Design review of a nanobody against a bacterial resolvase N-terminal domain

The starting design is a 118-residue nanobody modelled against the N-terminal domain of a bacterial resolvase. Every structure and outcome here is a computed prediction, untested by experiment.

Target sequence: MFRAGLYARVSTDDQQTMPLQIRALREYTVRRGWMIALQVKEIGSGASERQLREKLLEAARRREIDVVLVWRLDRWGRSVADLLATLQELEHLGVGFVSLTEALDL

Starting binder sequence: EVQLVESGGGLVQPGGSLRLSCTASGMTDGIISMGWYRQAPGNQRELAATISSGGRTNYADSVKGRFTISRDKNTVYLQMNSLKPEDTAVYYCHLLRRDSPYIDRDYWGQGTQVTVSS

Folding the sequences together gives this model.
Amino acid sequence: MFRAGLYARVSTDDQQTMPLQIRALREYTVRRGWMIALQVKEIGSGASERQLREKLLEAARRREIDVVLVWRLDRWGRSVADLLATLQELEHLGVGFVSLTEALDL
Amino acid sequence: EVQLVESGGGLVQPGGSLRLSCTASGMTDGIISMGWYRQAPGNQRELAATISSGGRTNYADSVKGRFTISRDKNTVYLQMNSLKPEDTAVYYCHLLRRDSPYIDRDYWGQGTQVTVSS
């Protein structure tokens, strides 16, 4: 069974949209016939902003998920270099990456 | 370690009834919701019924009026009445649990077969 790790991130000004992101991610996962394994929720402020993304990378390294799912690419990466580095790690682990709003499925 | 133990599946004639149960062990708190998903051969897994920690229920249109979900602490039940051949599927217990303030984790049972045979 293909297992998904969900990552949702909003700003402190936009916290009310968190449930909508989560719902969209979960609905997409079910439509693909994938099993939801965990979801990580992050409010994008403070020193810990990227620690929670690391939880999904740790799950990938432990072979607990097969794909990472995000709403938009900018929820996952802060810069092109950061995005590329983390996506390359996922590829080396054999873990897919899906962004819903860019219709990206790597 | 959180574990889901399902029971109650089996073979039944159309119009019959079954009651599924599922117990979450290895935990005492953090339940956001529990429920049942089902998957027929060749189909995607779909929601059948859920119940939130506050008792709110949600049902797929295809089972409304025939299935009833209930929960007692860490055990969720699905009463399935007026069963139809279209209800034939593997039924999976599902738990959504708050593991930490930032991480919710989904737990899945091994599945129990329900077969409605005419």

Numbering is sequential along each chain, with no antibody scheme applied. The binder's CDR3 loop lies along a target strand, where binder Tyr102, Asp104 and Asp106 form backbone hydrogen bonds with target Lys41, Gln39 and Ala37, respectively. Binder Asp104 and Asp106 also form salt bridges with target Lys41 and Arg26. From the binder's framework, Gln44 meets target Arg31 and Gly33, while Trp108 rests on target Met35 and hydrogen-bonds to the Ile36 backbone. Each trial mutates the reference, meaning the best design so far, and is judged against it.

Trial 1. Modelling p.Asp104Met/p.Arg105Leu in CDR3 suggests much poorer binding to the target. In the reference, Asp104 engages target Gln39 and Lys41, and Arg105 lies against target Leu38. With both charged side chains made hydrophobic, the binder cannot be placed reliably. Neither mutation can be blamed separately, and both are dropped.

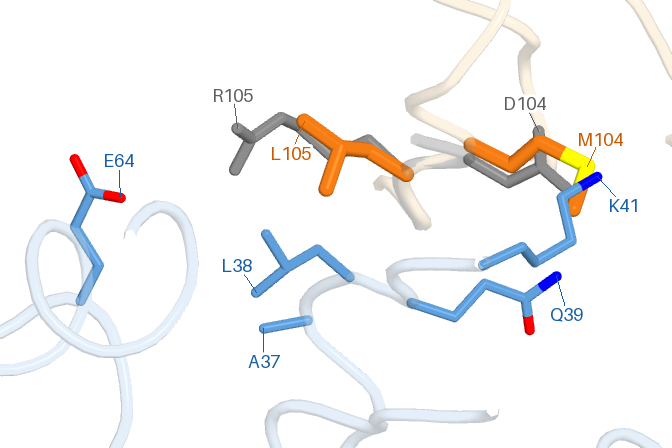
The p.Asp104Met/p.Arg105Leu variant on the reference pose near target Leu38, Gln39 and Lys41, with old side chains gray, new ones orange and target residues blue. Each close-up shows one of several predicted models, with close polar atoms joined by dashes; the text counts only contacts that most of the models share.

Trial 2. With p.Ile103Pro/p.Asp104Lys on the binder, predicted binding is sharply down. Ile103 normally rests against target Lys55, but the variant has no dependable pose. Proline may distort the loop where it pairs with the target strand, and lysine would put a positive charge beside target Lys41. Either could be responsible, and the reference stands.

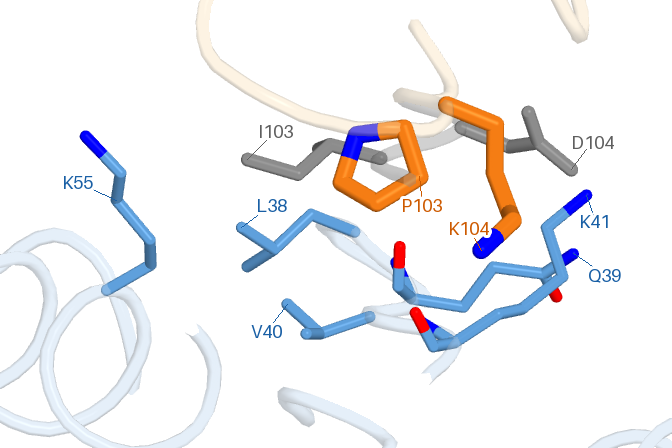
The p.Ile103Pro/p.Asp104Lys variant on the reference pose, with target Gln39, Lys41 and Lys55.

Trial 3. For this binder, p.Ile103Gln is predicted to hinder binding. A polar amide replaces the branched hydrocarbon that meets target Lys55, and the binder's placement becomes uncertain. Lysine has a long nonpolar stem beneath its charge, which plausibly suits isoleucine better. Ile103 stays.

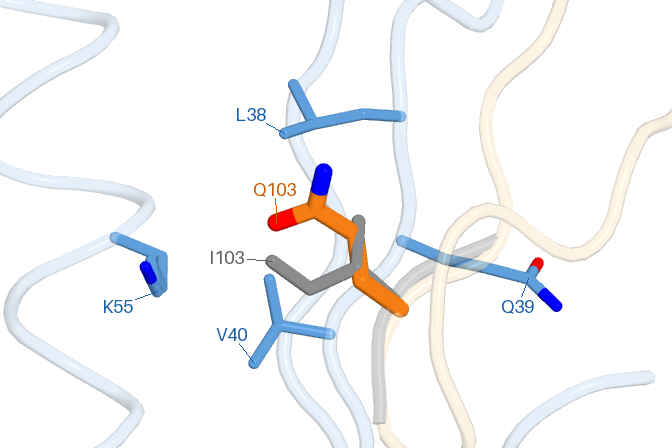
Mutation p.Ile103Gln beside target Leu38, Gln39, Val40 and Lys55.

Trial 4. For the p.Arg105Tyr variant, predicted affinity rises. Both side chains lie against target Leu38, but an aromatic ring probably offers that leucine a broader, less flexible surface. The gain comes even though binder Asp104 loses its salt bridge to target Lys41 and binder Asp106 loses its packing against target Ala37. This variant becomes the reference.

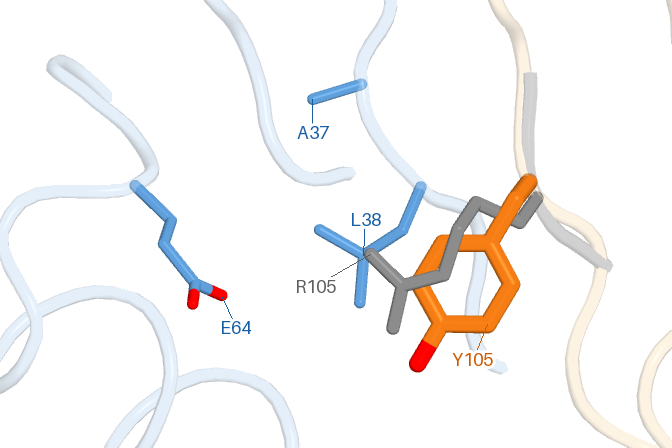
Mutation p.Arg105Tyr beside target Ala37, Leu38 and Glu64.

Trial 5. In the model, p.Asp104Gln renders the binder far less sticky toward the target. Asp104 holds target Gln39 through backbone pairing and a further hydrogen bond. Glutamine could in principle do the same, yet no trustworthy pose emerges, which suggests that aspartate's charge or short length matters. The mutation is discarded.

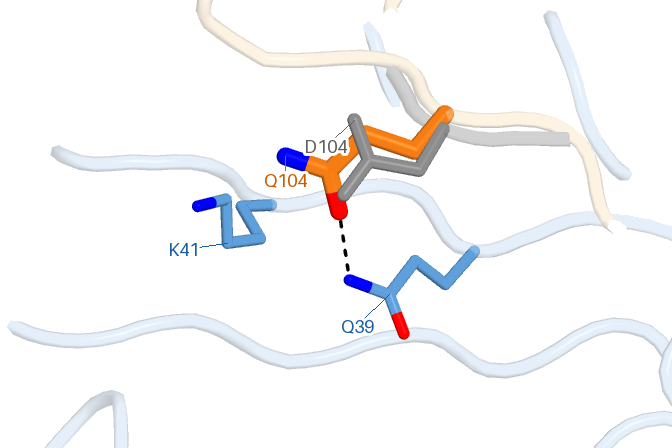
Mutation p.Asp104Gln with target Gln39 and Lys41.

Trial 6. Given p.Asp29Phe/p.Asp99Glu, the model expects improved binding. Position 29, in CDR1, has no consistent target contact before or after. In CDR3, Asp99 also lacks one, whereas the longer Glu99 forms a salt bridge with target Lys55. That bridge is a plausible cause, though neither mutation is tested alone. Elsewhere, binder Tyr92 gains contact with target Met35, binder Gln44 stops packing against target Arg31, and binder Asp104 keeps only its backbone bond to target Gln39. Both mutations are carried forward.

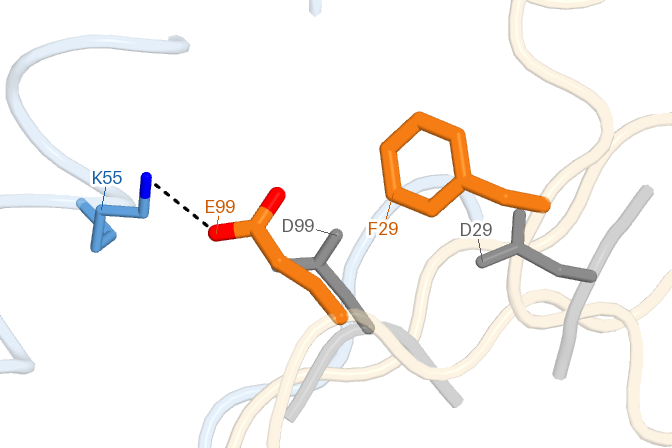
Close-up for p.Asp29Phe/p.Asp99Glu, with target Lys55.

Trial 7. Evaluating p.Glu99Ile/p.Asp104Tyr suggests much poorer binding in the model. Isoleucine cannot keep the salt bridge to target Lys55, and tyrosine puts a bulky ring where Asp104 pairs with target Gln39. The variant has no reliable placement, so these explanations remain inferences and cannot be separated. The reference is unchanged.

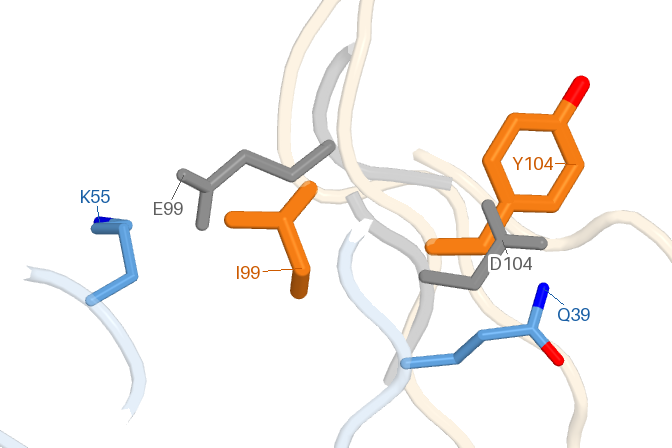
The p.Glu99Ile/p.Asp104Tyr variant on the reference pose, with target Gln39 and Lys55.

Trial 8. With p.Ile103Glu on the binder, computed binding is far down. Glutamate might seem a natural partner for target Lys55, which Ile103 touches, but the model finds no convincing pose. Together with the glutamine result, this suggests that the position needs nonpolar packing more than a complementary charge. Ile103 is kept.

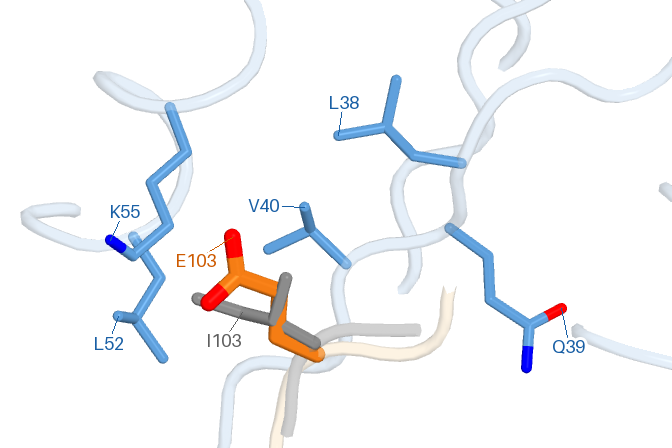
Mutation p.Ile103Glu among target Leu38, Val40, Leu52 and Lys55.

Trial 9. For this binder, p.Tyr105Val greatly hinders predicted binding. Tyrosine sits against target Leu38, whereas valine only grazes Ala37 and Leu38 and is probably too short to cover them. Binder Ile103 gains contact with target Val40, and binder Asp104 engages target Gln39 more fully. However, binder Arg45, Tyr92 and Glu99 lose their respective links to the target's Trp34 backbone, Met35 and Lys55. Tyr105 stays.

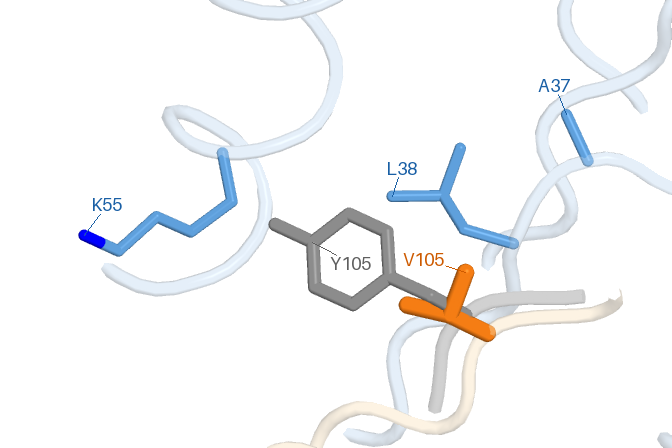
Mutation p.Tyr105Val with target Ala37, Leu38 and Lys55.

Trial 10. For the p.Pro101Leu/p.Tyr102Phe variant, modelled affinity falls. Binder position 101 only brushes target Lys41 with either side chain. Phe102 keeps tyrosine's backbone bond to target Lys41 and its contact with Leu52, and adds packing against Lys41 and Ile43. These contacts do not explain the decline, which might reflect the loss of proline's rigidity or tyrosine's hydroxyl. Neither mutation is kept.

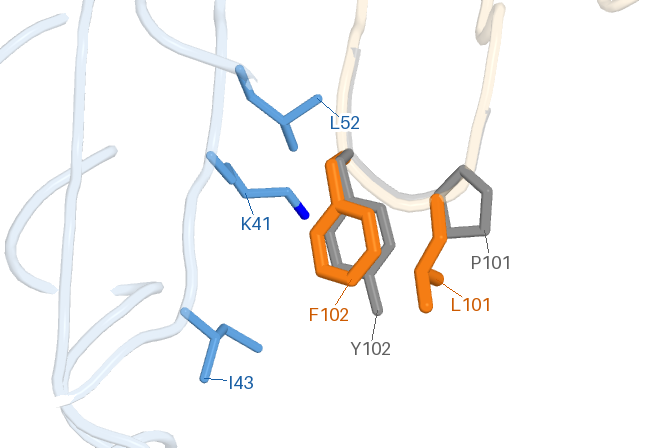
Mutations p.Pro101Leu/p.Tyr102Phe near target Lys41, Ile43 and Leu52.

Trial 11. By prediction, p.Asp106Gly leaves the binder much less sticky toward the target. Glycine retains the backbone bond to target Ala37 but gives up the salt bridge to Arg26 and the packing against Ile36. The pose shifts: binder Arg45 trades the target's Trp34 backbone for Met1, binder His94 bonds to the target's Ile36 backbone, and binder Ile103 meets target Val40. Binder Tyr92 and Glu99 lose target Met35 and Lys55. The acidic side chain appears to anchor the wider arrangement, and the reference stands.

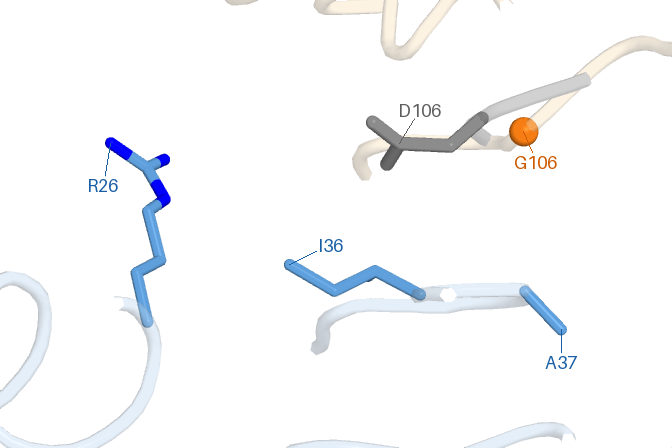
Mutation p.Asp106Gly with target Arg26, Ile36 and Ala37.

Trial 12. Given p.Asp104Gln again, now alongside Phe29 and Glu99, the model expects greatly diminished binding. In this reference, Asp104 shows only its backbone bond to target Gln39, so its side chain looks dispensable. Yet the glutamine variant again has no dependable pose, a sensitivity that the contacts do not account for. Asp104 remains.

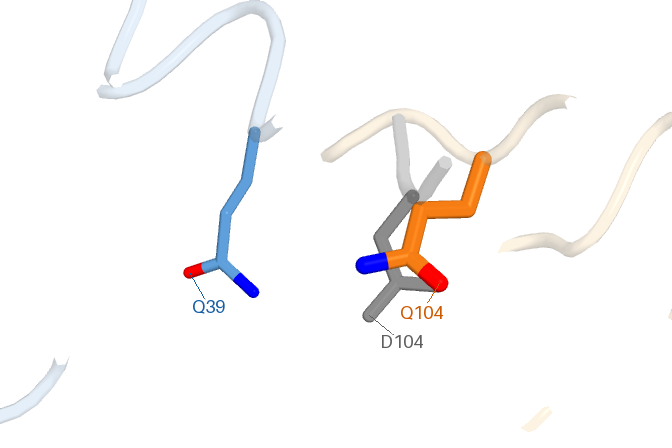
The p.Asp104Gln variant on the reference pose, with target Gln39.

Trial 13. Modelling p.Asp106Glu suggests much better binding to the target. Glutamate makes the same contacts as aspartate: a salt bridge to target Arg26, packing against Ile36 and a backbone bond with Ala37. The contacts alone therefore do not explain the gain. The extra methylene may let the carboxylate reach the arginine with less strain while the backbone stays paired. This variant becomes the reference.

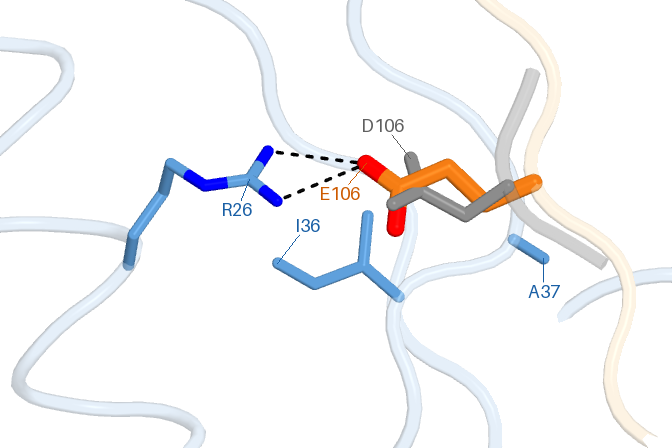
Mutation p.Asp106Glu with target Arg26, Ile36 and Ala37.

Trial 14. With p.Asp104Leu on the binder, expected binding is steeply down. Where Asp104 pairs with the backbone of target Gln39, the leucine variant cannot be positioned with confidence. Leucine branches at the same carbon as aspartate but is nonpolar, so a roughly similar shape seems insufficient. The mutation is dropped.

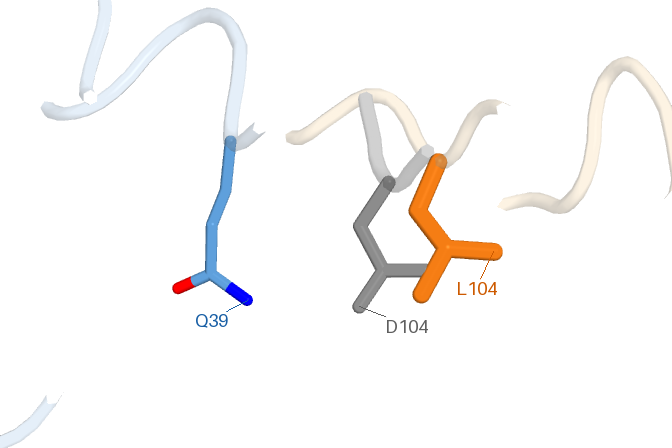
The p.Asp104Leu variant on the reference pose, with target Gln39.

Trial 15. For this binder, p.Tyr105Met hinders computed binding. Methionine still reaches target Leu38, while binder Ile103 gains contact with target Val40 and binder Tyr102 loses its packing against target Lys41. A long, flexible hydrophobic chain seems to be only a partial substitute for the flat ring, and Tyr105 is retained.

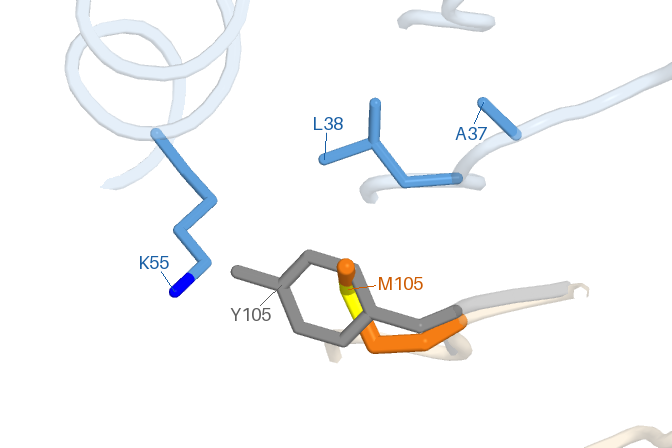
Mutation p.Tyr105Met near target Ala37, Leu38 and Lys55.

Trial 16. For the p.Tyr102Phe/p.Glu106Asp variant, predicted affinity falls a long way. Phe102 preserves the contacts with target Lys41, Ile43 and Leu52, and Asp106 those with target Arg26, Ile36 and Ala37, so no lost contact explains it. Because trial 13 isolates a large advantage for glutamate at 106, the shorter acid is the likely main cause. The effect of Phe102 alone remains unknown, and the reference holds.

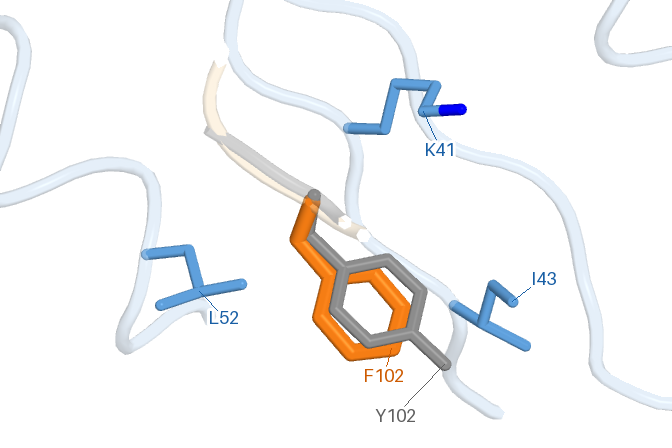
The p.Tyr102Phe mutation with target Lys41, Ile43 and Leu52.

Trial 17. As modelled, p.Tyr105Arg makes the binder less sticky toward the target. The restored arginine still lies against target Leu38, so the difference presumably lies in how well it fits there. This agrees with trial 4 and shows that the preference for tyrosine survives the intervening mutations. Tyr105 stays.

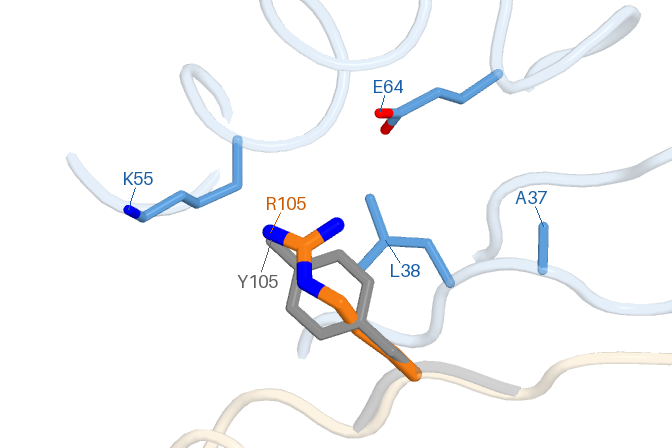
Mutation p.Tyr105Arg among target Ala37, Leu38, Lys55 and Glu64.

Trial 18. Given p.Asp104Phe, the model expects severely diminished binding. A large nonpolar ring replaces the small acid whose backbone pairs with target Gln39, and no reliable pose results. Aspartate may support the loop's shape or complement the nearby target lysines at a distance, though neither role is demonstrated. The mutation is not kept.

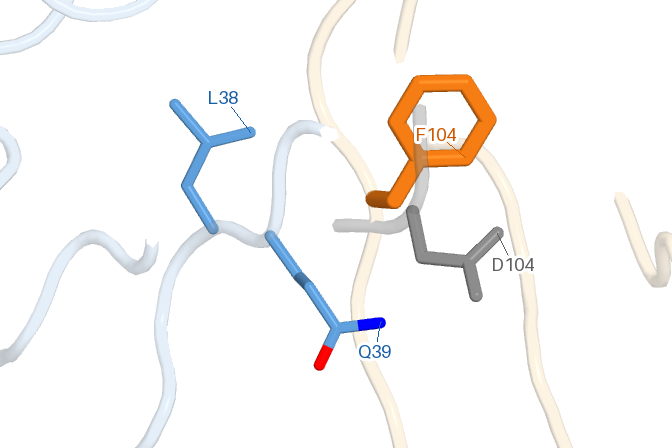
Mutation p.Asp104Phe beside target Leu38 and Gln39.

The best design overall comes from trial 13 and carries p.Asp29Phe/p.Asp99Glu/p.Arg105Tyr/p.Asp106Glu. Its predicted binding is far better than that of the starting design, and its interface is modelled with confidence.

Final binder sequence: EVQLVESGGGLVQPGGSLRLSCTASGMTFGIISMGWYRQAPGNQRELAATISSGGRTNYADSVKGRFTISRDKNTVYLQMNSLKPEDTAVYYCHLLRRESPYIDYEYWGQGTQVTVSS

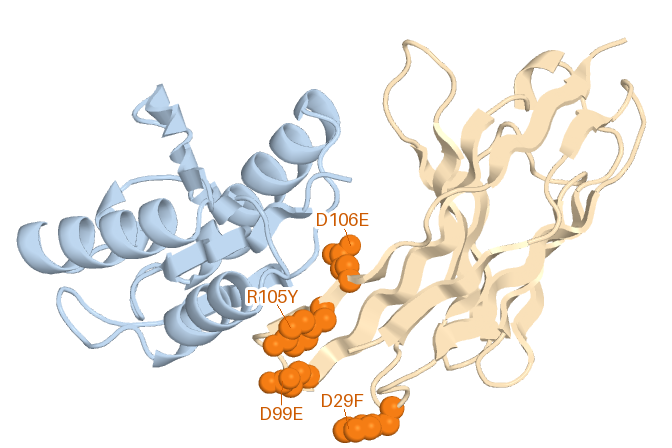
The whole final complex, with the target pale blue, the binder pale orange and side chains that differ from the start as orange spheres.

The predictions favor a binder whose CDR3 backbone pairs with target Ala37, Gln39 and Lys41, while framework Arg45, Tyr92 and Trp108 gather around target Met35. The best-supported side chain gains are glutamate at binder position 106, facing target Arg26, and tyrosine at 105, covering target Leu38. Binder position 103 favors nonpolar isoleucine against target Lys55, and 104 favors aspartate over every replacement tried, although its only final contact is through the backbone. Binder Glu99 pairs with target Lys55 and binder Tyr102 covers target Lys41, Ile43 and Leu52, but these positions, like 29 and 101, are varied only in combination.

The predictions argue against neutral or bulky replacements for binder Asp104, glutamine or glutamate at 103, short or flexible side chains at 105, and shortening or removing the acid at 106. On this target, modelled binding depends on side chain length and shape even where the contact partners stay the same.